The target is translation initiation factor IF-3 from the Parcubacteria group, possibly a single domain of it.

Target sequence: MIKKPLFNNQIRAPRVRVIDEAGKQLGIISIQEALQTAKERNLDLIQVTERVEPPVCKLMDYGKYLYSEQKRARKEAKQQKSGQLKQIRISFVISAHDLETKAIQAGKFLKKGDKVKIEMRLRGREKSFGQLAREKMNKFLEILRNSVAIKIEREIKREPRGLTMIISKE

Starting nanobody, numbered sequentially: ELQLVESGGGLVQAGGSLTVSCAASGFTVDNYWDHWSRQAPGKERELVATIDKGGNTEYADTVKGRFTISRDNAKNTLYLQMNSLKPEDTAMYYCARFDLSGGFRLYWGQGTQVTVSG

In silico complex, binder last:
Amino acid sequence: MIKKPLFNNQIRAPRVRVIDEAGKQLGIISIQEALQTAKERNLDLIQVTERVEPPVCKLMDYGKYLYSEQKRARKEAKQQKSGQLKQIRISFVISAHDLETKAIQAGKFLKKGDKVKIEMRLRGREKSFGQLAREKMNKFLEILRNSVAIKIEREIKREPRGLTMIISKE
Amino acid sequence: ELQLVESGGGLVQAGGSLTVSCAASGFTVDNYWDHWSRQAPGKERELVATIDKGGNTEYADTVKGRFTISRDNAKNTLYLQMNSLKPEDTAMYYCARFDLSGGFRLYWGQGTQVTVSG
């Protein structure tokens, strides 16, 4: 969600510090002078600080400002999900030892801040054992919970090739 | 990760001097407007010194002649030299950076306390 700044006639301060469109300081001037300068340059006066005295304003087209903020906010949201999505595949016939080995690997990913997609591929007759497959997925989660607190991002889902789920560190 | 980290605050006698610094990291664009602001308890945050993209500086009347802002682009560090300190300068000092490349994203540090005893 983009927080909308005060602009033009919404700005209440009698004096503001103005930064022009090229990034040059124009100093502390009256709101009337700042608005007139914006009008002369066919730009808007946008307040960029909150609760700072005097307020700082920039000359810029408001539509370009909103577009730039939306683009930046999407980029930052993508970076805040900077943990990678790692995939751990387990077979229906996985041994108890190998299941523990996979859980340890998944735990290492989770502790680094990654999300983990767990896939159990079901082949042939294995597709008819959905309850047993779910039990094995739950066992995998039990092993993980012994070493790390987990959050389920996506619950166990039956897909044509088997079961999947997505987890992260709580 | 984009960070601003202030340091150098402390207790100083009236009439003394102190330099605070702000280390910037993770910023990849050199198109910045930077400033120092301060906030005393119960008061609004006051803009005290600014430096624009071209290195031009401006100051609040309350500190003009006593404070000097500077920026070392090689070290990516912003400085505030404070001379002739008064008890009224007691405040939490924050550095801040506007990325002028878009969006007017204002980044703030956590602050460093400056206390001037009379």

All structures and outcomes here are model predictions, so experiments could show something different.

The first mutant, Phe104→Arg in the binder's CDR3, ranks worse than the starting design, which remains the baseline. Phe104 lies against target Ile46, Val48, Lys58, Met60 and Tyr65, a largely hydrophobic patch formed by strands, a loop and a helix. The arginine version has no reliable pose, but a charged group is plausibly a poor match for that surface.

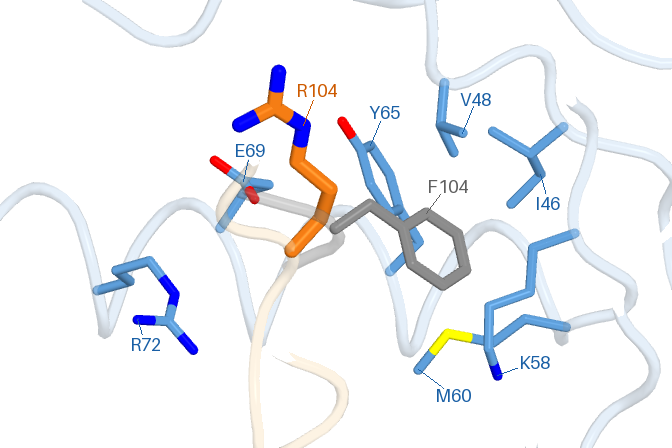
Phe104→Arg is overlaid on the baseline pose, with the old side chain gray, the new one orange, and target residues including Ile46, Val48, Met60 and Tyr65 blue. Here and below, any dashes link polar atoms that lie close in one sampled model; only those that persist from model to model count as bonds in the text.

Gly102→Pro, also in CDR3, ranks better and becomes the baseline. Glycine only grazes target Ser68, whereas proline rests against target Lys64. Elsewhere, binder Glu58 loses its packing against target Arg17 but keeps their salt bridge. Proline may help through the added contact or by restricting the loop to a suitable shape.

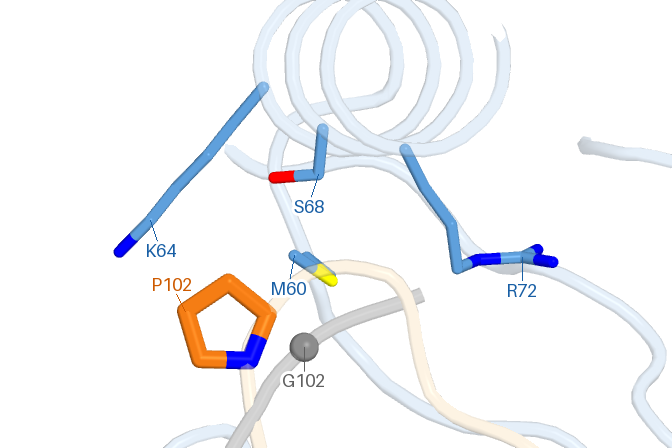
Gly102→Pro is shown with target Met60, Lys64, Ser68 and Arg72.

With Glu58→Lys in CDR2, the nanobody is expected to be a weaker binder. Glutamate forms a salt bridge with target Arg17 and touches target Gln25. Lysine reaches both residues, but puts a positive charge beside the arginine, so the loss of charge pairing is the likely cost. Glu58 stays.

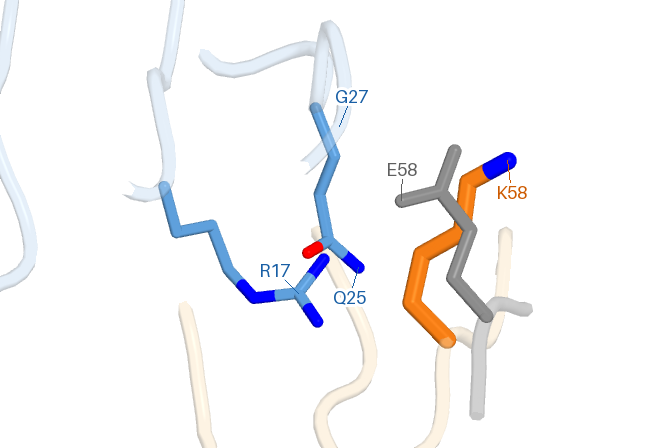
Glu58→Lys is shown beside target Arg17, Gln25 and Gly27.

Back in CDR3, Pro102→Asn ranks far worse, and proline is kept. The baseline's contact with target Lys64 cannot be followed into this mutant, which is not placed with any confidence. Since proline beats both glycine and asparagine, its constrained backbone may be what matters.

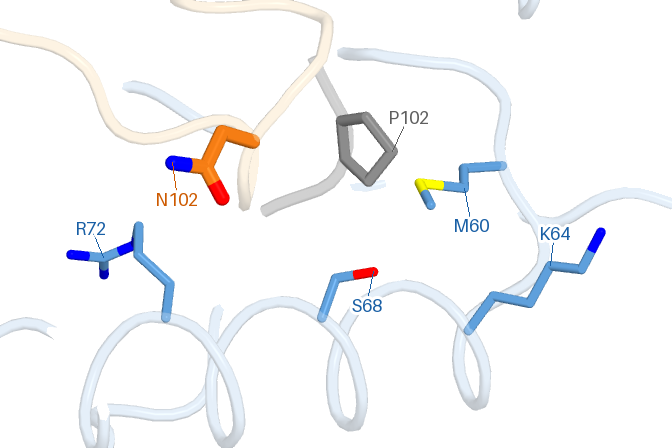
Pro102→Asn appears with target Met60, Lys64, Ser68 and Arg72.

The next mutant pairs Trp33→Phe in CDR1 with Ile51→Glu in CDR2. It ranks better, and both replacements enter the baseline. Tryptophan touches target Arg17, Ile19, Gln25 and Val56 and hydrogen-bonds to Gln25, while the smaller phenylalanine keeps only the packing against Ile19 and Gln25. Binder residue 51 hardly reaches target Gln25 in either form.

The new contacts appear nearby: binder Asp52 now meets target Lys24, and binder Lys53 settles against target Gly23 with a hydrogen bond between their backbones. A smaller ring may let CDR2 sit closer to this target loop, though this mutant cannot separate the effects of the two replacements.

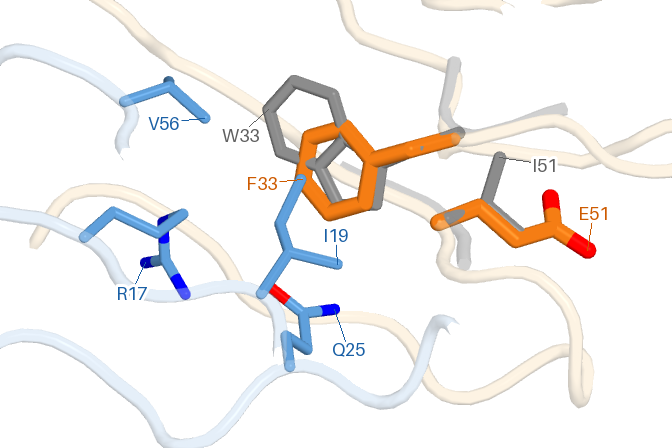
Trp33→Phe and Ile51→Glu are shown with target Arg17, Ile19, Gln25 and Val56.

Phe98→Thr in CDR3 is expected to give a stronger binder, and it is carried forward. Phenylalanine contacts target Ile19, Val48 and Lys58, of which threonine retains just Val48. However, binder Phe33 gains target Val56, binder Leu106 gains target Val48, and the backbone of binder Gly103 hydrogen-bonds to target Arg72. Removing bulk here seems to let the surrounding residues fit better.

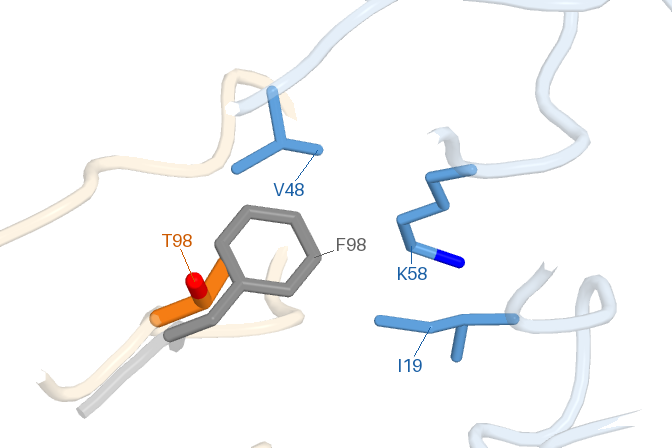
Phe98→Thr is drawn with target Ile19, Val48 and Lys58.

In CDR1, Phe33→Pro ranks far worse and is dropped. Phenylalanine covers target Ile19, Gln25 and Val56 in the baseline, and the mutant yields no trustworthy pose. Proline probably cannot span that surface, and it may also distort the loop.

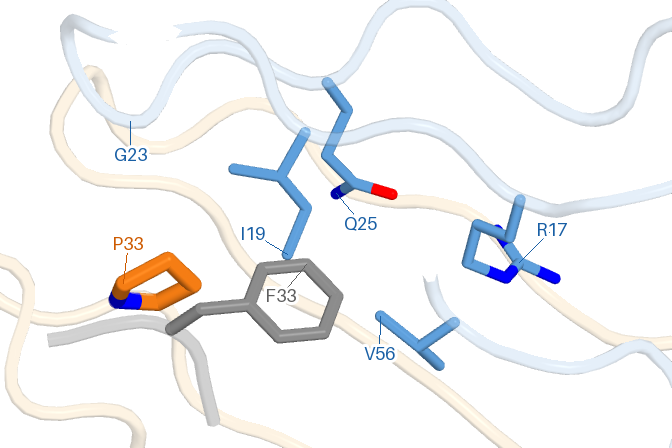
Phe33→Pro is shown near target Arg17, Ile19, Gly23, Gln25 and Val56.

The CDR2 replacement Glu58→Thr is expected to make a far weaker binder, so the baseline holds. Glutamate lies along target Arg17 and Gln25 and pairs with the arginine's charge, while threonine offers only a hydrogen bond to Arg17. Binder Asp52 also loses target Lys24, and binder Lys53 loses both its packing and its backbone bond with target Gly23. This suggests that glutamate helps hold the rest of CDR2 against the target.

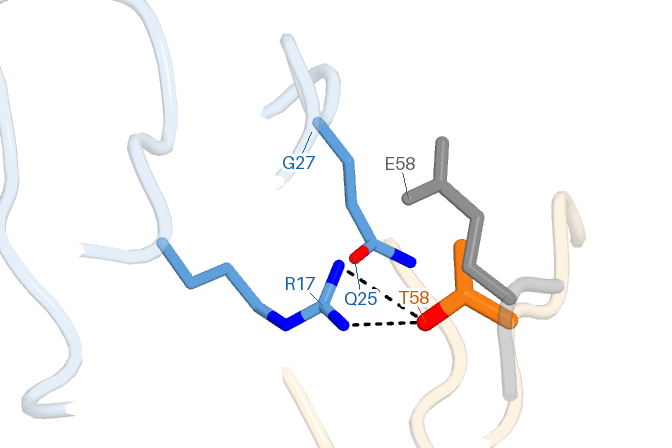
Glu58→Thr appears beside target Arg17, Gln25 and Gly27.

Combining Thr50→Tyr in CDR2 with Phe104→Trp in CDR3 gives a mutant that ranks far worse, and neither replacement is kept. In the baseline, Thr50 touches target Arg17 and hydrogen-bonds to target Gln25, while Phe104 occupies the hydrophobic patch around target Ile46 and Met60. Both new side chains are larger, so crowding is plausible. Without a dependable pose or either single mutant, though, the loss cannot be assigned to one of them.

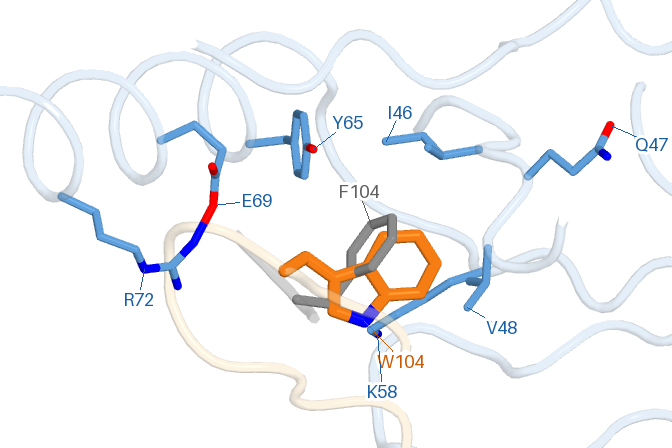
Phe104→Trp is overlaid on the baseline pose among target residues including Ile46, Val48, Lys58 and Tyr65.

Gly103→Leu in CDR3 ranks about the same as the baseline, which keeps its glycine. The backbone hydrogen bond to target Arg72 gives way to leucine packing along the target helix at Tyr65, Ser68, Glu69 and Arg72. Binder Phe104 also picks up target Pro5 and loses target Lys58. The gains and losses may simply cancel, especially as much of that helix face is polar and offers leucine little hydrophobic burial.

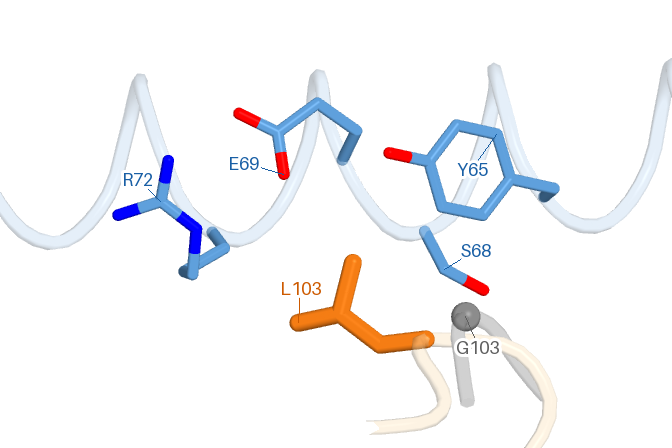
Gly103→Leu is shown with target Tyr65, Ser68, Glu69 and Arg72.

When Phe33→Trp in CDR1 accompanies Gly103→Leu, the mutant ranks far worse and is set aside. Tryptophan adds contact with target Arg17 and a hydrogen bond to target Gln25, and leucine again trades the backbone bond for packing on the helix. Meanwhile, binder Leu47 loses target Val56 and binder Leu106 loses target Val48. Because the leucine alone is neutral, tryptophan is the likely cause, at least in this combination. Its bulk may win local contacts while loosening the fit elsewhere.

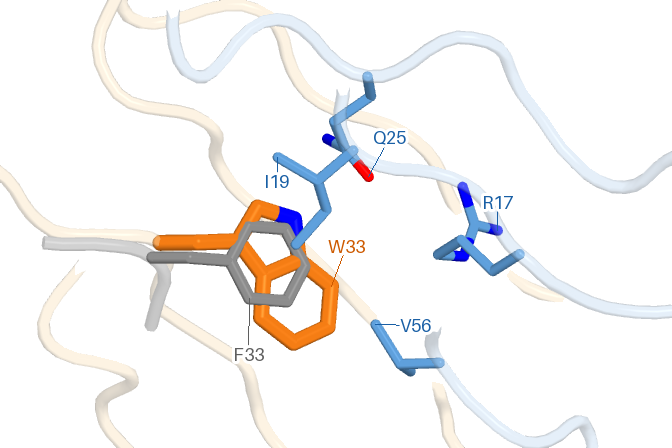
Phe33→Trp is drawn with target Arg17, Ile19, Gln25 and Val56.

A mutant carrying Glu58→Arg in CDR2 and Phe104→Thr in CDR3 is expected to be a weaker binder, leaving the baseline unchanged. Arginine still touches target Arg17 and Gln25, but like charges now sit where the salt bridge was. Threonine keeps target Val48 and Lys58 while giving up Ile46, Met60 and Tyr65. The bond from binder Gly103 to target Arg72 also disappears. Either replacement could account for the decline.

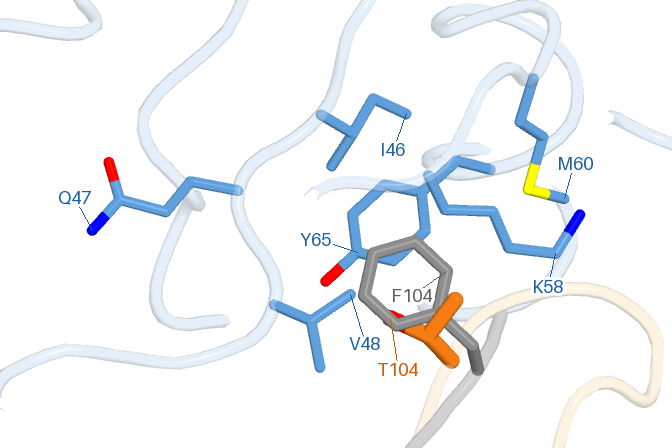
Phe104→Thr is shown among target Ile46, Gln47, Val48, Lys58, Met60 and Tyr65.

Phe33→Ile in CDR1 ranks far worse, so phenylalanine stays. No credible pose emerges to compare with the ring's contacts at target Ile19, Gln25 and Val56. Hydrophobicity alone appears insufficient, and the results with isoleucine, proline and tryptophan together point to a preference for a flat ring of moderate size.

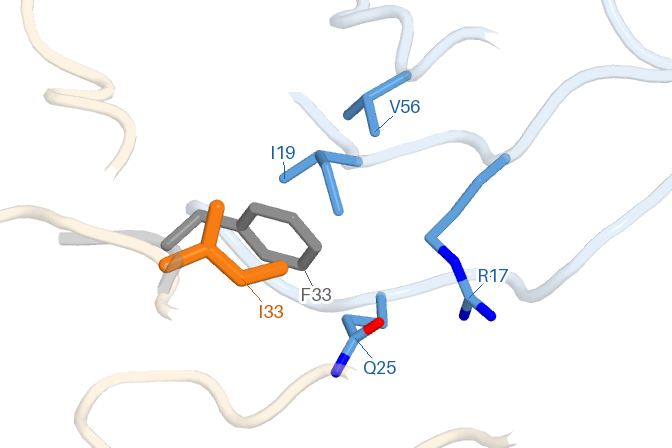
Phe33→Ile appears with target Arg17, Ile19, Gln25 and Val56.

A far weaker binder is expected from Asp52→Glu in CDR2, and it is not adopted. Aspartate nestles against target Lys24 and Gln25 and hydrogen-bonds to the Gln25 backbone. Glutamate has the same charge with one more methylene, which may spoil that geometry, although the mutant's pose is too uncertain to confirm it.

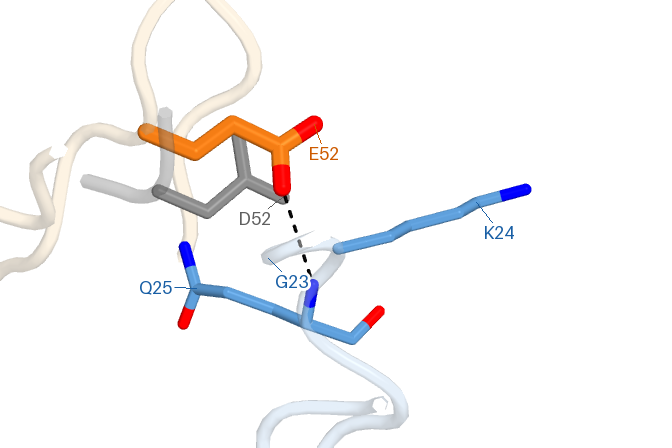
Asp52→Glu is shown beside target Gly23, Lys24 and Gln25.

Arg105→Tyr in CDR3 ranks worse, and the baseline retains arginine. Both side chains lie against target Arg72, and tyrosine removes a close approach of like charges, so the local contacts do not explain the result. The accompanying loss of the backbone bond from binder Gly103 to that arginine may contribute.

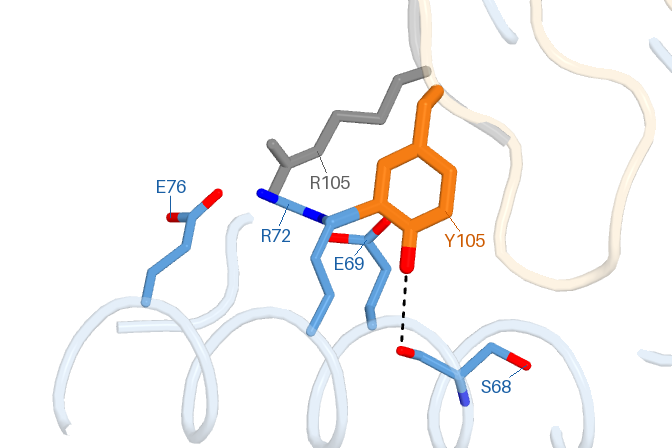
Arg105→Tyr is drawn with target Ser68, Glu69, Arg72 and Glu76.

The best design overall carries Trp33→Phe, Ile51→Glu, Phe98→Thr and Gly102→Pro. It ranks far better than the start, and its interface is predicted with moderate confidence.

Final sequence: ELQLVESGGGLVQAGGSLTVSCAASGFTVDNYFDHWSRQAPGKERELVATEDKGGNTEYADTVKGRFTISRDNAKNTLYLQMNSLKPEDTAMYYCARTDLSPGFRLYWGQGTQVTVSG

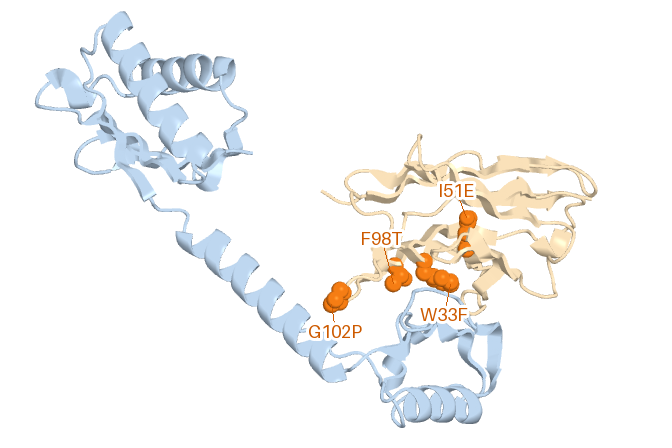
The whole final complex is shown with the target pale blue, the binder pale orange, and side chains that differ from the start as orange spheres.

Against this target, the predictions favor phenylalanine at two binder positions: 33, over target Ile19 and Val56, and 104, on the patch around target Ile46, Val48, Met60 and Tyr65. In CDR2 they favor glutamate at 58 to pair with target Arg17, and the shorter aspartate at 52 to meet the backbone of target Gln25. In CDR3 they prefer a small threonine at 98, proline at 102 and arginine over tyrosine at 105, while 103 accepts glycine or leucine. Binder framework residues Arg45, Leu47 and Trp108 add modelled contacts with the target loop around Val52 and Glu53, but no mutant tests them.

The predictions argue against removing or reversing the charge at binder position 58, lengthening the acid at 52, or exchanging either phenylalanine for the alternatives tried. They also suggest judging a replacement by the fit of the whole interface, since a side chain that touches more of the target can cost its neighbors their contacts.